# Nanobody design against peptide-methionine (R)-S-oxide reductase

Peptide-methionine (R)-S-oxide reductase is an enzyme that repairs oxidized methionine in proteins. The site considered here spanned a helical segment, adjoining loops and nearby strand residues, and presented a mixture of charged, aliphatic and aromatic side chains.

Target sequence: MKKSQFLLLFVSILSLAACAQESKQQENNYRFQKSEAEWKEQLSPLEYEVMRNEGTEKAFSGKYVNWNKEGVFICKACQNPLFDSETKFKSGTGWPSFYDVFNKGNVLLKEDQKYGWNRIEVECANCGSHLGHVFDDGPAPTGKRYCINSVALDFEEKK

Starting nanobody (VHH): EVQLVESGGGLVQPGGSLRLSCTTSTSLSSLADVGWYRQAPGKQRELVASIINKRVPNYADSMKGRFTISRDNARNTVFLEMNNLTTEDTAVYYCNAETPKRNDGFGAYWGQGTQVTVSS

In silico complex, binder last:
């Protein structure tokens, strides 16, 4: 009887520790944070809707659809490097498309079921802004297509 | 399949106004991203105006202040009000709707277009 009571108490203590670990793993602290009111003041209405409310700009409307300069695409909101121009390709979709990210830690990937599909959202890891989606129909070497809103990007040209 | 039917085009004098209509075969309330594009002779098709997330209008820079996009979910209709028209606005105007697809991330539906001609 005493061994069984001790084992029940030990299991209860382990369960509390596991819950605490799960809570720590669920924290998403963006390195660059602003209030939504501050974001609305900084961003245009279209930029805010796309980057903070997961909107999508219309196909073929974006500055970077046919962009061919060499350099780095950065987050419009926080200047985090997101995509190297070398990974940009013409997908025919009407949005800028990339087969790889600048650095893996610079984006976050999240499940998105907004339209009843299981898509993978791409966010800026630094500020949490919505960038677009990633698909498995891209070219070699990665097979990935990062389909990104132009309004979520700015560009630093290579010298 | 979403079908889009444009109407309201025609001949108008410079400085005049037109209202284009686009009726959708599917409930408009189920379409998140709608808009108007145009194509002038010898030019590429370009965005004129859009409504994204059913609520945020967006305009090409050259149309700001002259054109207004709106939607009427009860009539399944998207409108483009065009004011102070110039000869550079002469084009075929196309209604467009876009929605995500499972396999390629989007689907696009186009109307047949309506001609707008601005001429003295």
């Amino acid at each position: 009887m005493k061994k069984s009571q001790f084992l029940l108490l030990f299991v209860s203590i382990l369960s509390l520790a596991a819950c605490a670990q799960e809570s720590k793993q669920q924290e998403n602290n963006y390195r660059f944070q602003k209030s939504e009111a501050e974001w609305k003041e900084q961003l245009s209405p279209l930029e805010y809707e796309v980057m903070r409310n997961e909107g999508t700009e219309k196909a073929f409307s974006g500055k970077y659809v046919n962009w061919n300069k060499e350099g780095v695409f950065i987050c419009k909101a926080c200047q985090n490097p997101l995509f190297d121009s070398e990974t940009k390709f013409k997908s025919g979709t009407g949005w800028p498309s990339f087969y790889d990210v600048f650095n893996k830690g610079n984006v976050l990937l999240k499940e998105d079921q907004k339209y009843g599909w299981n898509r993978i959202e791409v966010e800026c890891a630094n500020c949490g802004s919505h960038l677009g989606h990633v698909f498995d129909d891209g070219p070699a070497p990665t097979g990935k297509r990062y389909c990104i809103n132009s309004v979520a990007l700015d560009f630093e040209e290579k010298k | 399949e979403v079908q889009l039917v444009e109407s309201g085009g025609g001949l108008v004098q410079p400085g005049g106004s037109l209202r284009l209509s686009c009726t959708t075969s599917t409930s408009l309330s189920s379409l998140a991203d709608v808009g108007w594009y145009r194509q002038a002779p010898g030019k590429q098709r370009e965005l004129v105006a859009s409504i994204i997330n059913k609520r945020v209008p967006n305009y090409a820079d050259s149309m700001k202040g002259r054109f207004t996009i709106s939607r009427d979910n009860a009539r399944n209709t998207v409108f483009l009000e065009m004011n102070n028209l110039t000869t550079e606005d002469t084009a075929v105007y196309y209604c467009n709707a876009e929605t995500p697809k499972r396999n390629d991330g989007f689907g696009a539906y186009w109307g047949q277009g309506t001609q707008v001609t601005v001429s003295s």

Residues are numbered sequentially along each chain, without an antibody numbering scheme. All structures and outcomes were computed, and no affinity was measured. Each mutant was made from, and compared with, the best design so far, called the working design. Replacements always refer to the nanobody.

## Mutant 1: D104→L

D104 in CDR3 lay at the edge of the interface, grazing target D137 and R145. Leucine here was predicted to weaken binding, and the starting design was retained. The mutant could not be placed confidently on the target. A hydrophobic side chain may have been poorly suited to these charged neighbors.

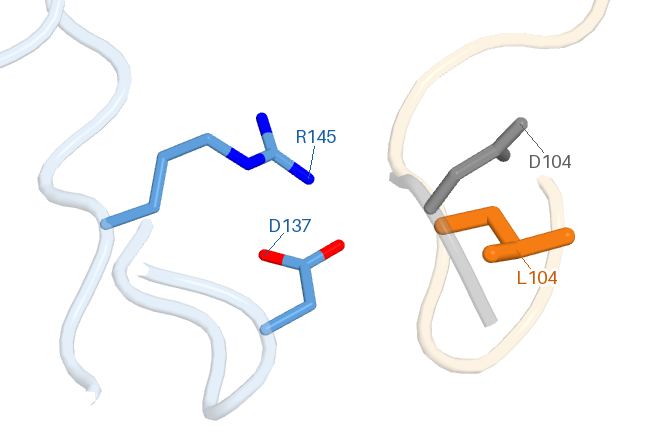
D104→L near target D137 and R145, with the old side chain in gray, the new one in orange and target residues in blue. Only one of the repeated predictions is pictured each time, with dashes for its possible hydrogen bonds; the text counts only contacts that most of the models share.

## Mutant 2: I52→L

I52 in CDR2 rested against target L46, E49 and K58. Its replacement by leucine was expected to reduce affinity sharply and was discarded. No reliable binding geometry emerged. Leucine has the same volume as isoleucine but branches farther from the backbone, so shape probably mattered here.

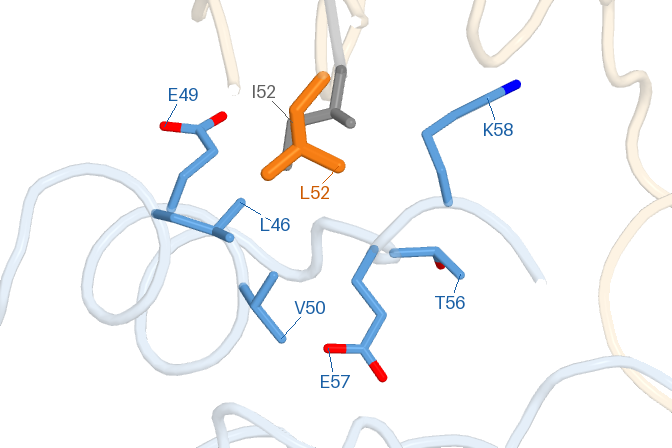
I52→L, superimposed on the earlier pose, among target L46, E49 and K58.

## Mutant 3: I52→A and R102→V

Alanine replaced the same isoleucine, while valine replaced CDR3 residue R102, which lay against target W117. Predicted binding weakened greatly, and the pair was dropped. The model found no convincing complex. Both shorter side chains could have given up packing, but their effects could not be separated.

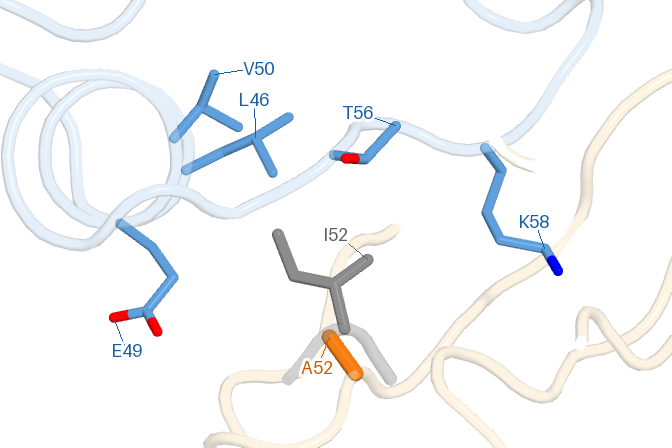
I52→A, superimposed on the earlier pose, with target L46, E49 and K58.

## Mutant 4: G35→Q and N53→L

G35 in CDR1 only brushed target K58. Nanobody N53 in CDR2 packed against target E49 and hydrogen-bonded to it and to the backbone of target N53. Together the replacements were expected to reduce affinity severely, so neither was kept. The binding mode became uncertain. Leucine cannot form side-chain hydrogen bonds, and glutamine may have crowded the lysine; either could have been responsible.

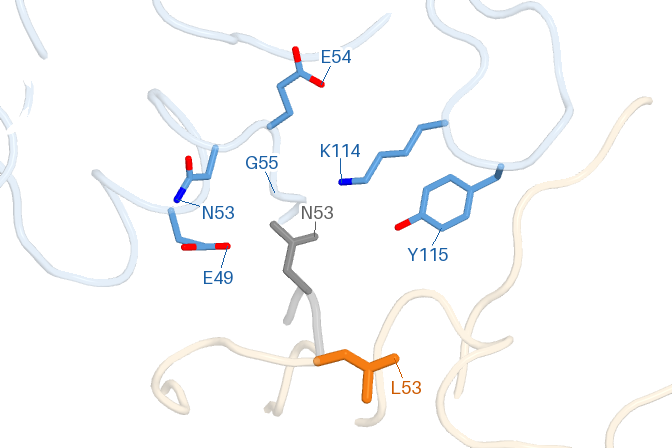
N53→L, superimposed on the earlier pose, near target E49 and N53.

## Mutant 5: E98→P

E98 in CDR3 formed a salt bridge with target K58, packed against K58 and W95, and hydrogen-bonded to the backbone of A59. Proline was predicted to weaken binding drastically and was rejected. No dependable pose was obtained, plausibly because proline removed the carboxylate serving both polar interactions and also constrained the loop.

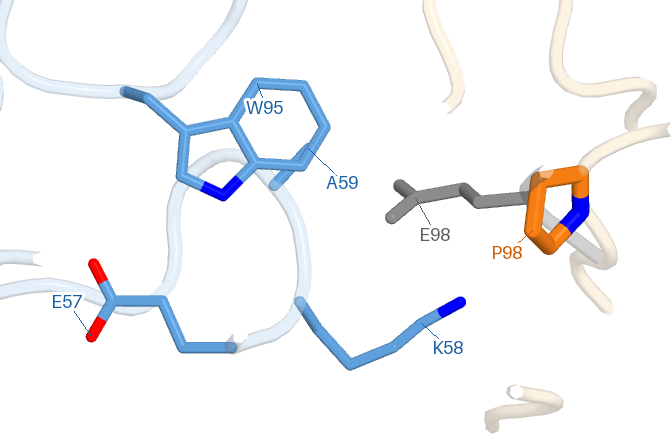
E98→P, superimposed on the earlier pose, beside target K58, A59 and W95.

## Mutant 6: D33→H and S50→Q

D33 in CDR1 hydrogen-bonded through its backbone to target K58, and S50 in CDR2 packed against that lysine. A large loss of affinity was expected for this pair, which was set aside. Its position on the target was unresolved. Larger side chains may have crowded K58, although losing a nearby negative charge was another possible cause.

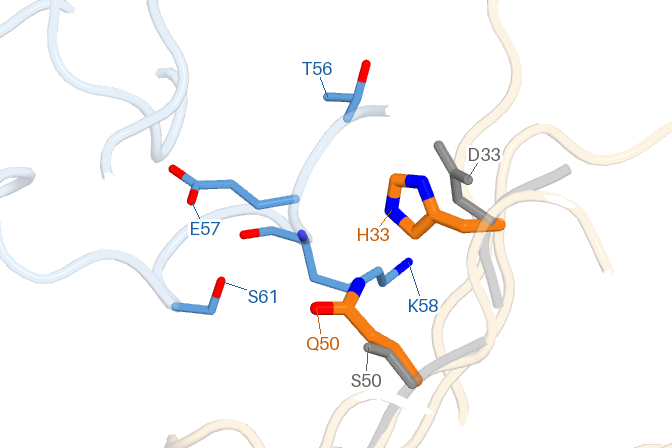
D33→H and S50→Q, superimposed on the earlier pose, around target K58.

## Mutant 7: D104→S

Serine replaced the aspartate that skirted target D137 and R145. This was predicted to strengthen binding, and the mutant became the working design. S104 touched the same residues lightly, along with target F135, so the contacts offered little explanation. Serine may have relieved repulsion from D137 while remaining small and polar, unlike leucine.

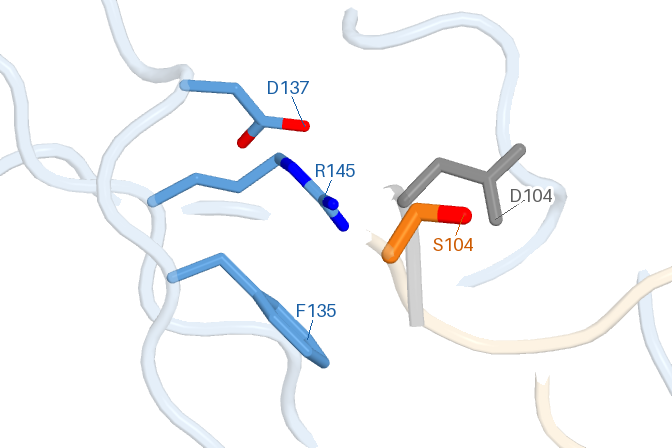
D104→S near target F135, D137 and R145.

## Mutant 8: S50→M and R102→I

S50 had packed against target K58, and R102 against target W117. With methionine and isoleucine in their places, expected affinity fell steeply, and the working design stood. No trustworthy complex was modelled. Methionine may have been too bulky, or isoleucine a poor substitute for arginine's long side chain against the indole ring; neither was tested alone.

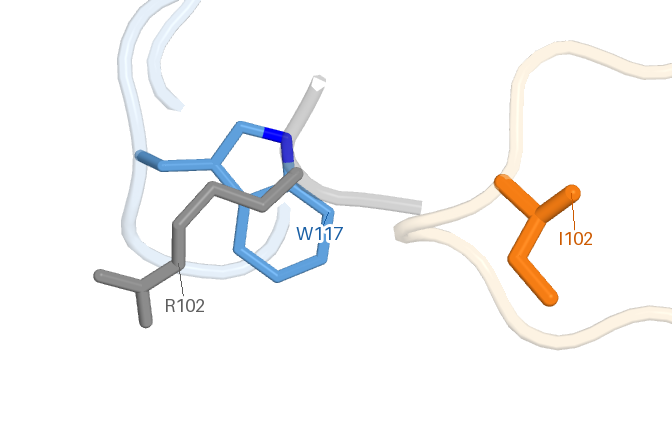
R102→I, superimposed on the earlier pose, beside target W117.

## Mutant 9: V56→R and P100→M

V56 in CDR2 contacted target E49, while P100 in CDR3 nestled against target Y115, W117 and R119. The combination was predicted to weaken binding greatly and was not carried forward. Its pose was unreliable. Losing proline could have loosened CDR3, but arginine might equally have disturbed CDR2.

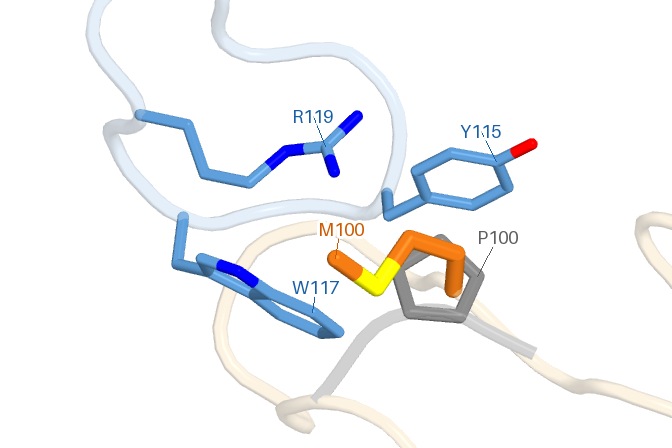
P100→M, superimposed on the earlier pose, among target Y115, W117 and R119.

## Mutant 10: N58→H

Nanobody N58 in CDR2 leaned on L46 of the target helix. Histidine was expected to enhance affinity and joined S104 in the working design. H58 kept the same partner, and its flat ring perhaps covered the leucine better than the smaller amide had.

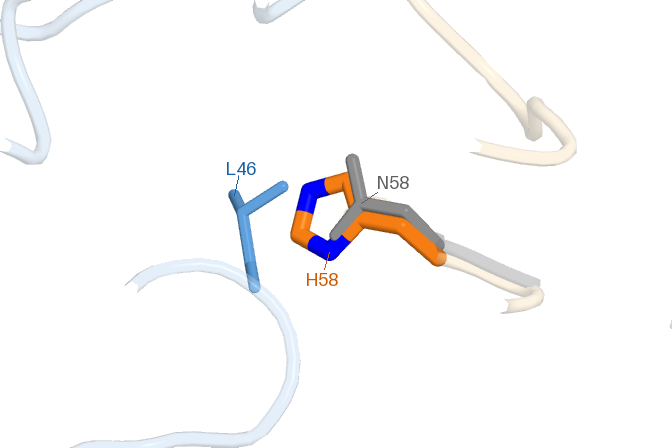
N58→H beside target L46.

## Mutant 11: D33→S

Serine alone replaced D33, whose backbone hydrogen-bonded to target K58. Binding was predicted to weaken markedly, so aspartate stayed. The mutant lacked a credible pose. A backbone contact did not itself explain this sensitivity, but aspartate's charge may have attracted the lysine or supported the local fold. Histidine had also lacked that charge.

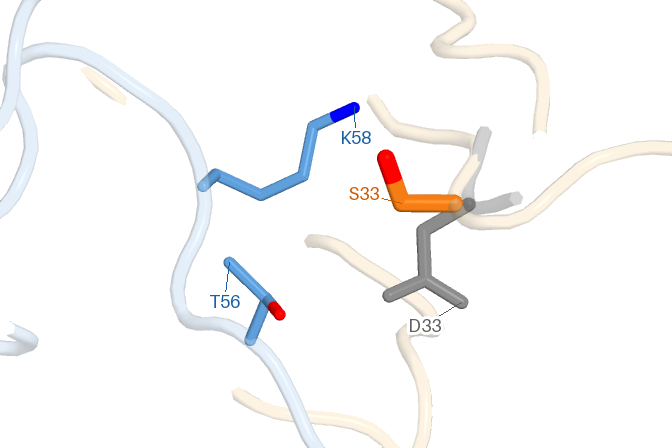
D33→S, superimposed on the earlier pose, near target T56 and K58.

## Mutant 12: G35→A

Alanine added a methyl group at G35, which had made only glancing contact with target K58. The replacement was expected to reduce affinity and was not adopted. A35 packed against K58, while nanobody I52 gained packing on that lysine and lost it on target E49. Even a methyl group may have displaced a close fit, consistent with the earlier glutamine-containing mutant.

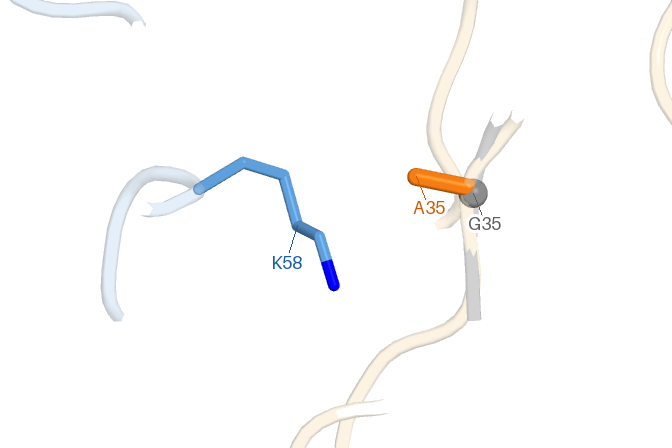
G35→A beside target K58.

## Mutant 13: V34→M

V34 in CDR1 was another marginal neighbor of target K58. Methionine left predicted binding essentially unchanged, and valine was retained. M34 was similarly peripheral, suggesting that its extra length did not reach into the interface.

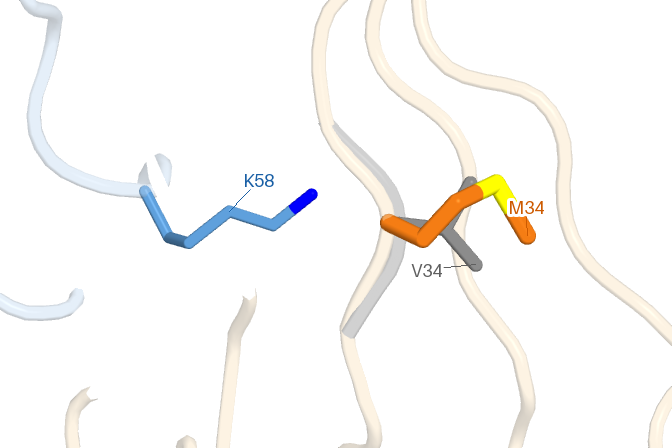
V34→M near target K58.

## Mutant 14: N103→F

N103 in CDR3 lightly touched target F135. Expected affinity was about the same with phenylalanine, and the working design did not change. F103 merely grazed target F135 and R145, apparently without packing closely enough to benefit from its ring.

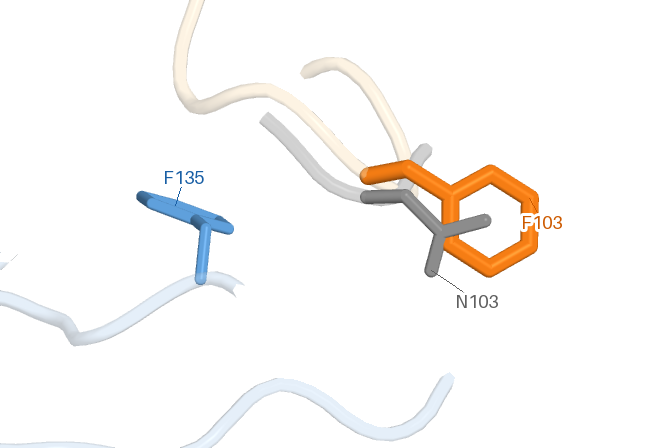
N103→F near target F135.

## Mutant 15: S29→F and V56→F

S29 in CDR1 had no persistent target contact, whereas V56 lay against target E49. The two phenylalanines were predicted to strengthen binding, and both were kept. F29 still made no lasting contact, but F56 spread across target P45, L46 and E49. Meanwhile, nanobody I52 lost its packing on L46, and nanobody N53 its packing on E49. Aromatic coverage of the helix was a plausible explanation, though neither replacement was isolated.

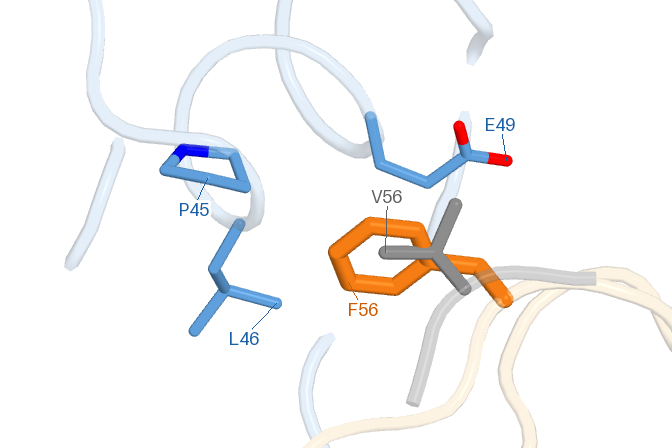
V56→F with target P45, L46 and E49.

## The final design

The best design carried S29→F, V56→F, N58→H and D104→S. It had a confidently modelled interface and was predicted to bind much more strongly than the starting nanobody.

Final sequence: EVQLVESGGGLVQPGGSLRLSCTTSTSLFSLADVGWYRQAPGKQRELVASIINKRFPHYADSMKGRFTISRDNARNTVFLEMNNLTTEDTAVYYCNAETPKRNSGFGAYWGQGTQVTVSS

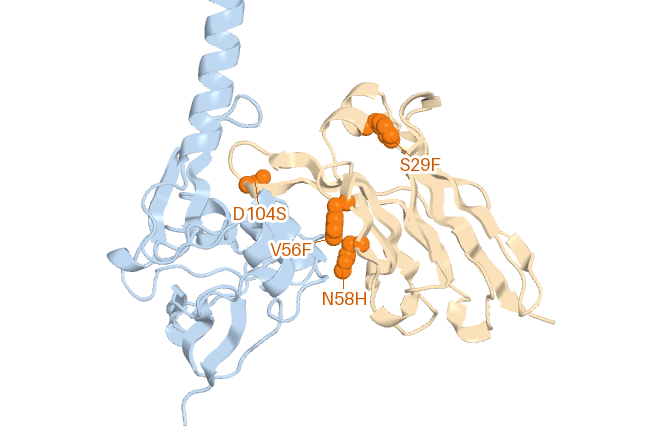
The final complex, with the target in pale blue, the nanobody in pale orange and side chains differing from the start as orange spheres.

## What the target wants from a binder

The predictions favored a close, polar enclosure for target K58. Nanobody E98 supplied a salt bridge, D33 and N96 supplied hydrogen bonds, and Y37, L47 and S50 packed around it. Keeping acidic residues at 33 and 98 and glycine at 35 was preferred; the small serine at 50 was also best left alone, though tested only in pairs.

On the target helix, the favored designs set rings against P45 and L46, with nanobody F56 covering both and H58 the leucine. Nanobody N53 and R55 gave target E49 a hydrogen bond and a salt bridge. Isoleucine was preferred to leucine at 52, although it was no longer a prominent contact in the final model.

In CDR3, P100 packed on target Y115 and W117, R102 on W117, and F106 on T56 and W95. The backbones of S104 and G105 hydrogen-bonded to target R145 and R119, respectively, and position 104 favored a small, neutral, polar side chain. Larger hydrophobic residues at 34 and 103 brought no predicted benefit. The main things to avoid, according to the predictions, were leucine at 52 or 104, added bulk close to target K58, and loss of the acidic residues around it.